The target is a DUF493 domain-containing protein from Bacteroidales.

Target sequence: MNGKIEILENDKNQRIDDFYLTFKKKLEEIHTFPSDYVFKFIVSAEQSNIAKVHSIFENADASFSMRDSKNGKYSSITVKAPVSDADDVVIYYRQVAAIDGVMML

Starting antibody Fv, with its heavy chain (HC) and light chain (LC) each numbered sequentially: VH: QVQLQQSGPRLVRPSQTLSLTCAISGDSISAELLYWSWIRQSPSRGLEWLGRTSFLLEWKNDYAVSVKSRITVNPDTSRNQFTLQLNSVTPEDTALYYCARLRRSPSRNKFDYWGQGTLVTVSS VL: QSALTQPASVSGSPGQSITISCTGTSSDPRFRGRVSWYQQHPDKAPKVLLYDASKRPSGVSSRFSGSKSGNTASLTISGLQAEDQADYHCSSPGPKSSWVFGGGTKLTVL

Predicted complex (target, then binder):
Amino acid sequence: MNGKIEILENDKNQRIDDFYLTFKKKLEEIHTFPSDYVFKFIVSAEQSNIAKVHSIFENADASFSMRDSKNGKYSSITVKAPVSDADDVVIYYRQVAAIDGVMML
Amino acid sequence: QVQLQQSGPRLVRPSQTLSLTCAISGDSISAELLYWSWIRQSPSRGLEWLGRTSFLLEWKNDYAVSVKSRITVNPDTSRNQFTLQLNSVTPEDTALYYCARLRRSPSRNKFDYWGQGTLVTVSS
Amino acid sequence: QSALTQPASVSGSPGQSITISCTGTSSDPRFRGRVSWYQQHPDKAPKVLLYDASKRPSGVSSRFSGSKSGNTASLTISGLQAEDQADYHCSSPGPKSSWVFGGGTKLTVL
């Protein structure tokens, strides 16, 4: 049981790491840094999840905008924040991705 | 509690390679959100950032354009240290060399720990 | 080759306030709150005084304050003391993941 679970967990972690590494390399090709970067997230419309996203950017000199879905179950959060390089972008995405119920677009 | 201890030769001849080491205690060189940097200081140029090594999913090196063709910064995870190699030195590379840690959250960037400095003279 | 301009020297008497400027180019994105300030006494490594233009690390006296307006950051030292005699450097991120420093300012306390 534990060995099978461990193998599945390692495969998932490998895919996540491969995604971010590919994403970082793409950013380095197409973006000029330092710059402002626009992050877009979809969260369940719970105040705790919204507050967690705000706290990740709390000291970032960021601006926020939100739009609720028609049924009020989700919110789209747009965050514009200064970033120094592609690593900053990846760090922010990884921090937000750790919040349960957040999807990134 | 974090300390950066530098070592390396103080005299290097022109055309040779300058090599310095920075040993880290109280921290891990492979910790994410930390950047391990080399900075030098001379009367004519003041403080000059040379380059860094950092770990985020992979090791990455970033170098100042002015030295990019001659510089290498290498992490050594087994010894928890990093090195500066600057090839083909000239007397213009004479300076006081520092290693420094950049503690990084995207919004809290500062060089918060520095080594003691190594005065390197490049002379015949 | 510094892209950040500081005055070469400033002086003041004990008890006075002094201000040291750090100026980048007018459209330089490096001034979006990323300026840091360092104090360096003779034969010592630099020590951070301020980051994000105005924030003090734990243990730094409130006599040190900072601000930013347009493309200029300022370090103000109030209640000047003899031990404030040192070199002061500003720094910001530069292009291609680099960092840049100002040319430095020598503060003399009379």

All structures and mutation effects described here come from computation, and none has been measured at the bench.

The first step mutates L to D at HC position 57, in CDR-H2, where the leucine rests against target D17, Y20 and L21. Predicted binding is much weaker, so the starting design remains the parent, the best design so far on which the next step builds. The variant cannot be placed reliably on the target. Aspartate probably suits this spot poorly because it removes a nonpolar contact and brings a negative charge near target D17.

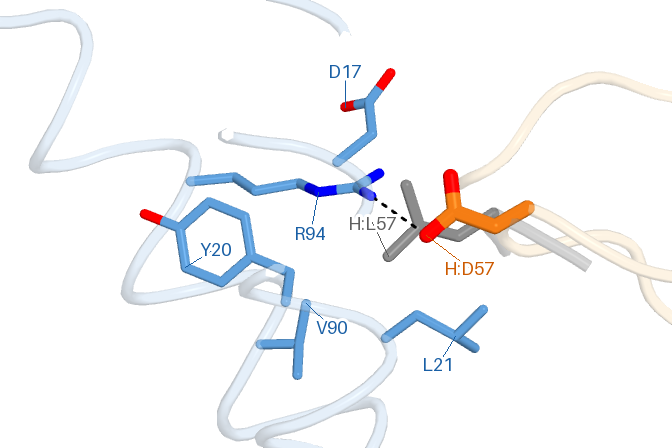
L to D at HC position 57, with the old side chain in gray, the new one in orange, and target D17, Y20, L21, V90 and R94 in blue. In every panel, a dashed line is a polar contact in that particular model; only those that persist from model to model count as bonds in the text.

Next comes R to A at HC position 104, a CDR-H3 residue that only grazes target D87. Predicted binding is essentially unchanged, and the parent stays. The alanine brushes target I91. Elsewhere, LC R32 gains a salt bridge to target D61, while HC L56 loses its backbone hydrogen bond to target K24. In this pose the arginine seems to contribute little.

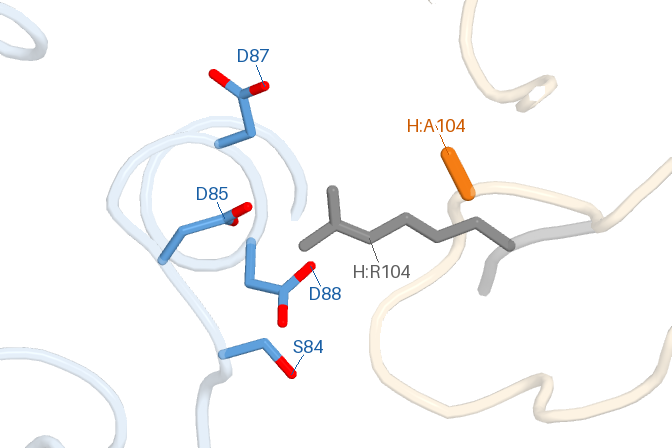
R to A at HC position 104, near target S84, D85, D87 and D88.

In CDR-H1, the mutation L to Y at HC position 33 replaces a residue with no consistent target contact. The result is a predicted gain, and this variant becomes the parent. The tyrosine lies against target I91, which suggests that its longer, aromatic side chain reaches a nonpolar surface that leucine could not use.

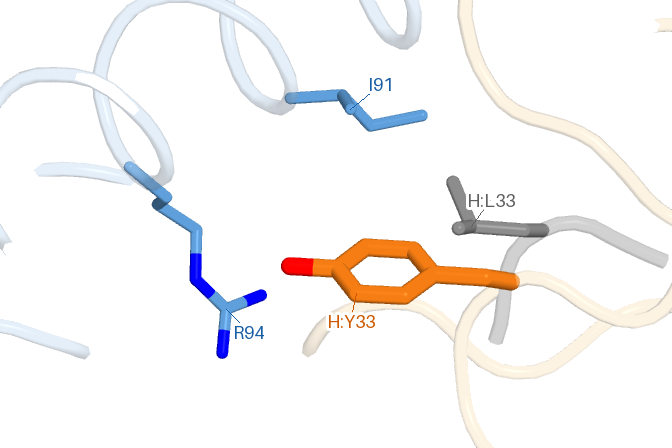
L to Y at HC position 33, with target I91 and R94.

The following step pairs L to W at HC position 57 with S to Y at LC position 97, in CDR-L3. The leucine contacts target D17, Y20 and L21, and the serine hydrogen bonds to target D85. Predicted binding is weaker, and both mutations are dropped. No dependable arrangement of the complex emerges. Either large ring might crowd its site, but their effects cannot be separated.

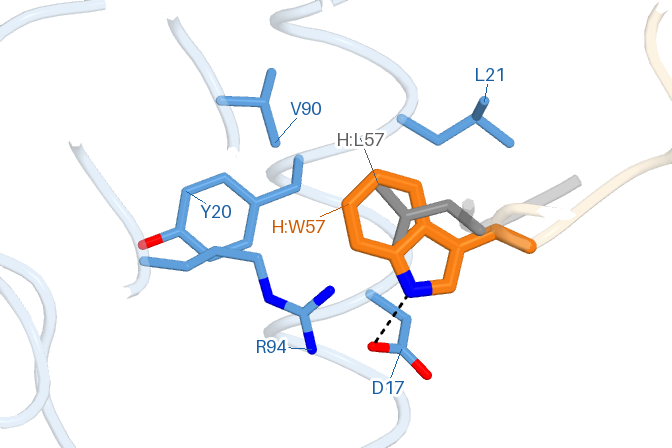
L to W at HC position 57, with target D17, Y20, L21, V90 and R94.

Two mutations then go in together: P to A at LC position 29, in CDR-L1, and S to A at LC position 97. The proline has no lasting contact with the target, while the serine bonds to target D85. There is no appreciable predicted change, so the parent is kept. LC A29 stays clear of the target, and LC A97 only skims D85. The serine's hydrogen bond looks dispensable, perhaps because water can satisfy the same groups.

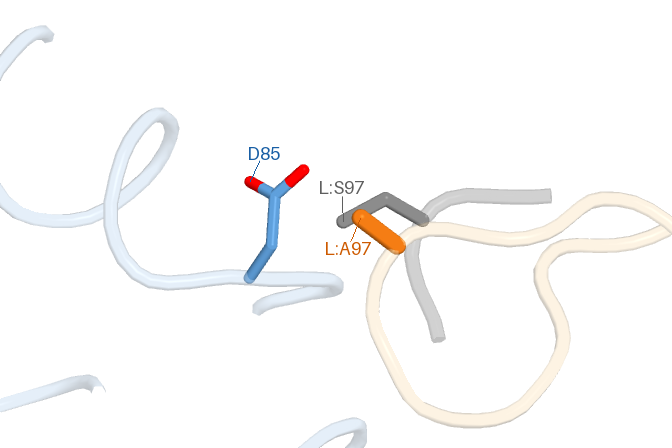
S to A at LC position 97, beside target D85.

The next step combines L to N at HC position 56, in CDR-H2, with R to H at LC position 34, in CDR-L1. The leucine touches target D87, V90 and I91 and has a backbone hydrogen bond to K24. The arginine hydrogen bonds to target S84 and the P82 backbone and forms a salt bridge with D88. Predicted binding stays about level, and neither mutation is adopted. HC N56 hydrogen bonds to target D87 and R94, whereas LC H34 disengages and HC Y35 loses its bond to target D87. The new polar contacts may offset the lost ones.

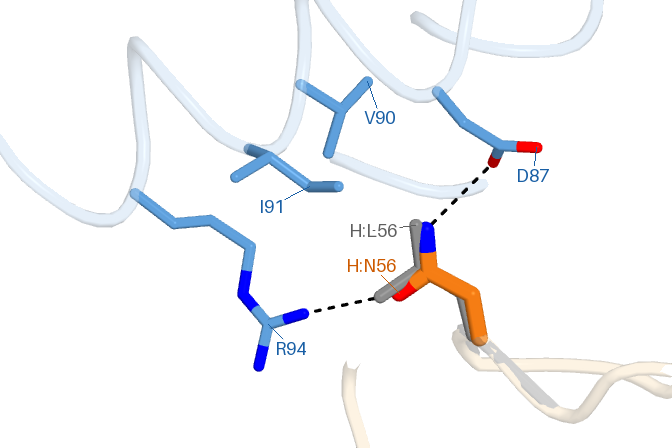
L to N at HC position 56, among target D87, V90, I91 and R94.

Mutating L to V at HC position 57 shortens the side chain that meets target D17, Y20 and L21. This brings a predicted loss, and leucine stays. Valine still reaches target D17 and L21 but misses Y20, and neighboring HC L56 loses both its backbone bond to target K24 and its contact with I91. Valine branches close to the backbone, so it may disturb how this stretch of the loop sits.

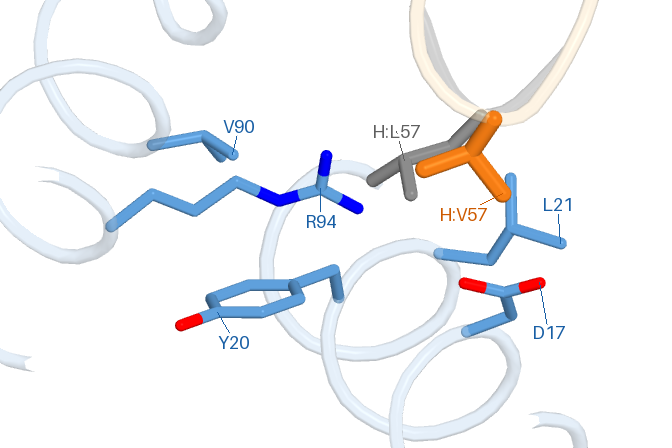
L to V at HC position 57, with target D17, Y20, L21, V90 and R94.

Farther along CDR-H2, the next mutation is K to Y at HC position 60. The lysine forms a salt bridge with target E28 but also lies near the like charge of target K24. Predicted binding comes out weaker, leaving the parent in place. Tyrosine leans on target K24 and cannot replace the salt bridge. HC R52 switches from target D85 to D87, and HC L56 lets go of target K24 and I91. The pairing with E28 is probably worth more than relief from the nearby repulsion.

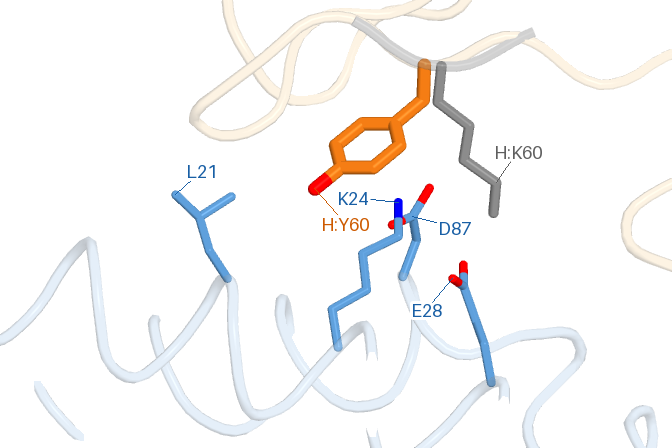
K to Y at HC position 60, near target L21, K24, E28 and D87.

Another step joins L to F at HC position 56 with R to K at HC position 104. The leucine contacts target D87, V90 and I91 and has its backbone bond to K24. In this parent, the arginine forms salt bridges with target D85 and D88. Predicted binding is stronger, and both mutations pass into the new parent. HC F56 spreads across target Y20, L21, K24, V90 and R94, while HC K104 keeps both salt bridges. HC Y33 adds contacts with target D87 and R94, although HC R52 loses target D85 and HC L57 loses Y20. A ring spanning two target helices is a plausible reason for the gain, but neither mutation is tested alone.

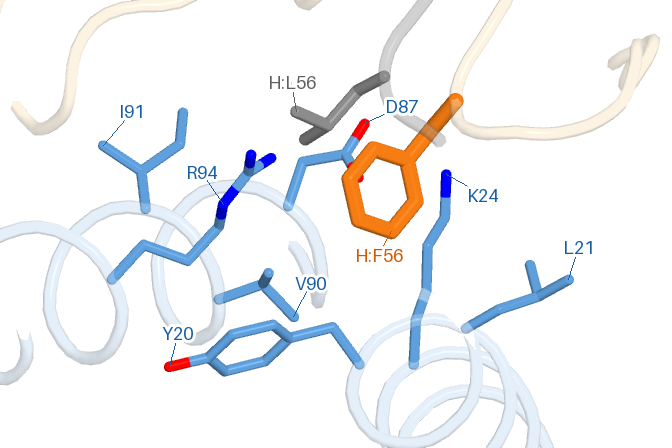
L to F at HC position 56, among target Y20, L21, K24, D87, V90, I91 and R94.

The mutation K to S at HC position 104 now replaces the lysine that pairs with target D85 and D88. A predicted loss follows, and lysine is retained. Serine makes only glancing contact with target D88, and contacts around HC Y33 and F56 rearrange. Losing the salt bridges is the likely cost. Alanine was tolerated here earlier, but in that parent the arginine had no such bridges to lose.

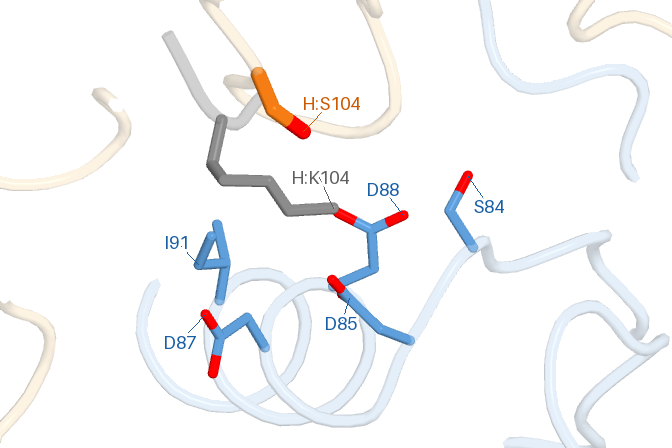
K to S at HC position 104, with target S84, D85, D87, D88 and I91.

Next is L to A at HC position 57, where the leucine now touches target D17 and L21. Predicted binding hardly moves, and the parent is unchanged. Alanine keeps only the contact with target L21. This may seem odd after the loss with valine, but alanine has no branch to accommodate, and HC F56 now covers target Y20 and L21, possibly making its neighbor less important.

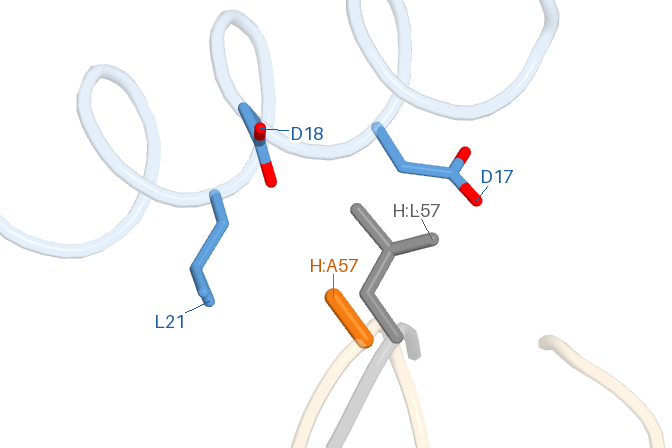
L to A at HC position 57, near target D17, D18 and L21.

In CDR-L1, R to F at LC position 32 replaces an arginine that forms a salt bridge with target D36. The prediction shows neither gain nor loss, so arginine remains. The phenylalanine finds no stable contact, but LC R30 takes over the bridge to target D36 and LC F31 settles against target P34. The loop appears able to compensate through neighboring residues.

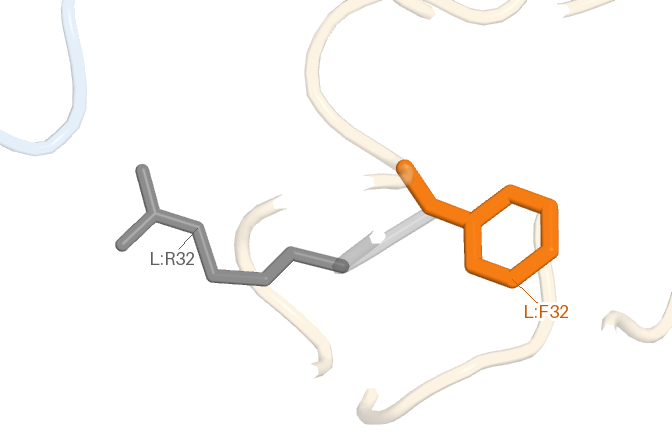
R to F at LC position 32, with the old binder laid onto the new pose and no target residue close enough to draw.

The next step mutates E to T at HC position 32, in CDR-H1, where the glutamate pairs with target R94. The predicted loss is large, and the mutation is discarded. The variant's placement on the target is too uncertain for its contacts to be read. Threonine is short and uncharged, so the result suggests that the salt bridge to R94 helps hold the binder in position.

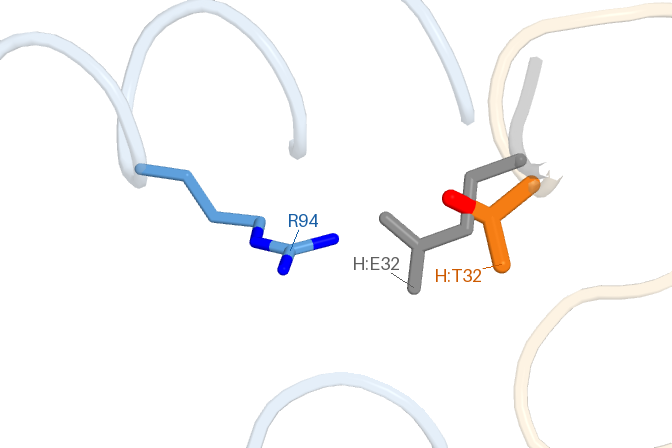
E to T at HC position 32, with the variant laid onto the parent's pose beside target R94.

In CDR-H3, K to S at HC position 110 changes a residue that has no persistent contact with the target. Predicted binding is stronger, and the variant takes over as parent. The serine does not engage the target either. Elsewhere, HC Y35 packs against target D87, HC R52 regains target D85, and HC F56 makes the backbone bond to target K24, while HC Y33 loses target D87 and R94 and HC F56 loses Y20. These exchanges do not clearly explain the gain, which may reflect an indirect effect on loop shape.

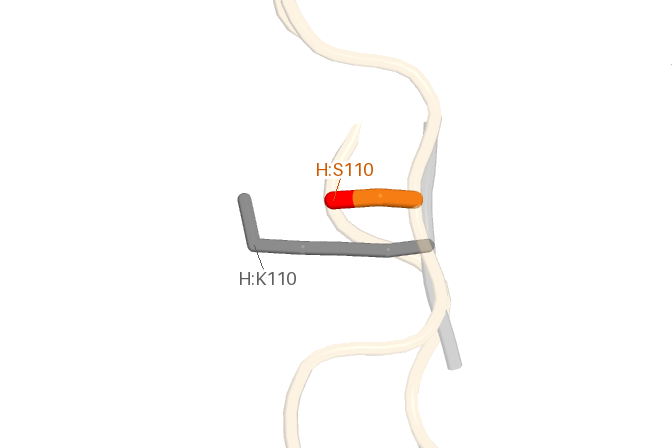
K to S at HC position 110, with no target residue near enough to draw.

In CDR-L3, the mutation K to Q at LC position 96 alters a lysine in faint contact with target F33. The outcome is a predicted loss, so the lysine stays. Glutamine touches F33 just as lightly, and the local contacts offer no explanation. HC F56 does shift toward target Y20 and L21, giving up D87, V90 and its backbone bond to K24, so the overall pose may have changed.

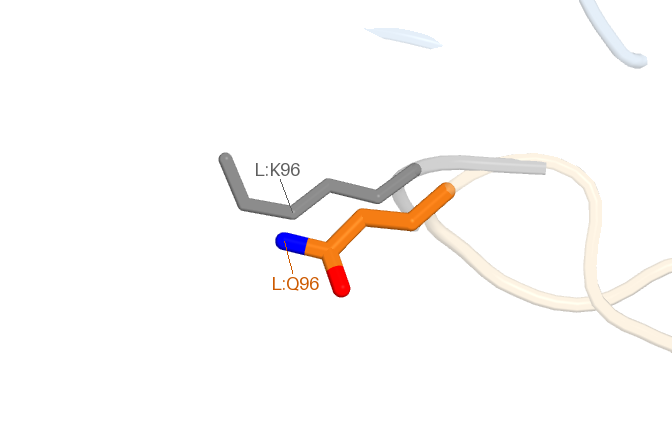
K to Q at LC position 96, with no target residue within drawing range.

The following step makes two mutations, Y to V at HC position 35, in CDR-H1, and G to L at LC position 33, in CDR-L1. The tyrosine both hydrogen bonds to and rests on target D87, and the glycine just reaches target P82. Predicted binding is weaker, and neither is carried forward. Neither new side chain holds a target contact, although LC R32 and K68 pick up target D61. Losing the tyrosine's interactions may be responsible, but replacing a flexible glycine could also strain its loop.

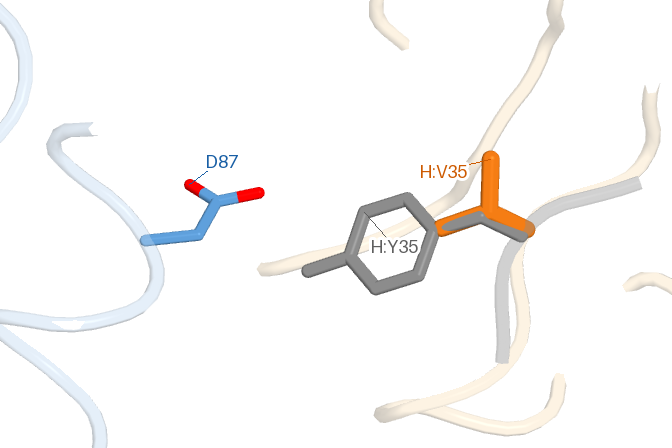
Y to V at HC position 35, beside target D87.

Within CDR-H3, K to N at HC position 104 is combined with P to I at HC position 106. The lysine bridges to target D85 and D88 and lies along D87 and I91. The proline sits against target I91, Y92 and Q95, with a backbone hydrogen bond to Y92. Predicted binding is much weaker, and the parent stands. HC N104 has only a hydrogen bond to target D88. HC I106 keeps the proline's packing partners and adds target I56, but the backbone bond disappears, as does the contact between HC S107 and target N59. Lost charge pairing and lost loop rigidity could both contribute.

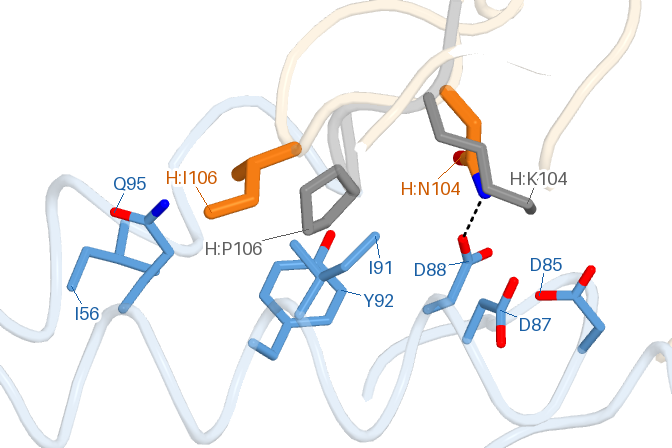
P to I at HC position 106 and K to N at HC position 104, with target I56, D85, D87, D88, I91, Y92 and Q95.

The best design overall carries L to Y at HC position 33, L to F at HC position 56, R to K at HC position 104 and K to S at HC position 110. Its predicted binding is much stronger than that of the starting design, and its interface is modelled with confidence.

Final sequence: VH: QVQLQQSGPRLVRPSQTLSLTCAISGDSISAEYLYWSWIRQSPSRGLEWLGRTSFFLEWKNDYAVSVKSRITVNPDTSRNQFTLQLNSVTPEDTALYYCARLRKSPSRNSFDYWGQGTLVTVSS VL: QSALTQPASVSGSPGQSITISCTGTSSDPRFRGRVSWYQQHPDKAPKVLLYDASKRPSGVSSRFSGSKSGNTASLTISGLQAEDQADYHCSSPGPKSSWVFGGGTKLTVL

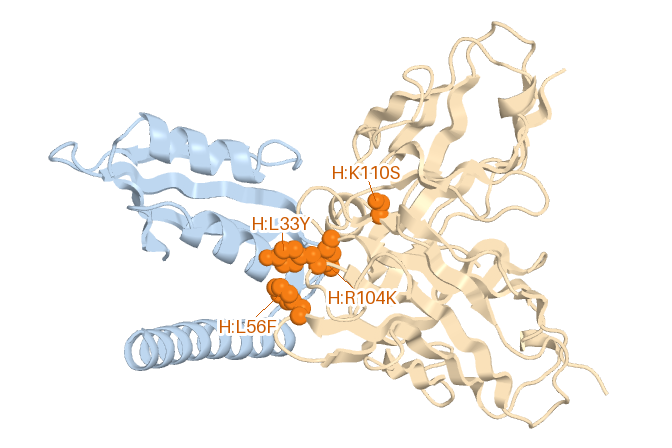
The whole final complex, with the target in pale blue, the binder in pale orange, and side chains that differ from the start as orange spheres.

Taken together, the predictions favor a binder that covers the target's helical surface around V90, I91 and Y92 with ring-shaped side chains and matches the surrounding charges. The HC carries most of this interface. Tyrosine at HC position 33 reaches target I91, and phenylalanine at HC position 56, tyrosine at HC position 35 and proline at HC position 106 extend the packing, although the evidence for those three comes from paired mutations.

For charge matching, the predictions favor an acidic residue at HC position 32 facing target R94, and basic residues at HC position 60 facing target E28 and at HC position 104 facing target D85 and D88. HC position 57 suits leucine, with alanine tolerated alongside HC F56. Serine at HC position 110 and lysine at LC position 96 are also preferred, for reasons the contacts leave unclear. The polar contacts of LC R32 and S97 appear replaceable.

The changes to avoid, by these predictions, are breaking the salt bridges at HC positions 32, 60 and 104 and putting aspartate or valine at HC position 57. Large aromatics placed together at HC position 57 and LC position 97 are also disfavored.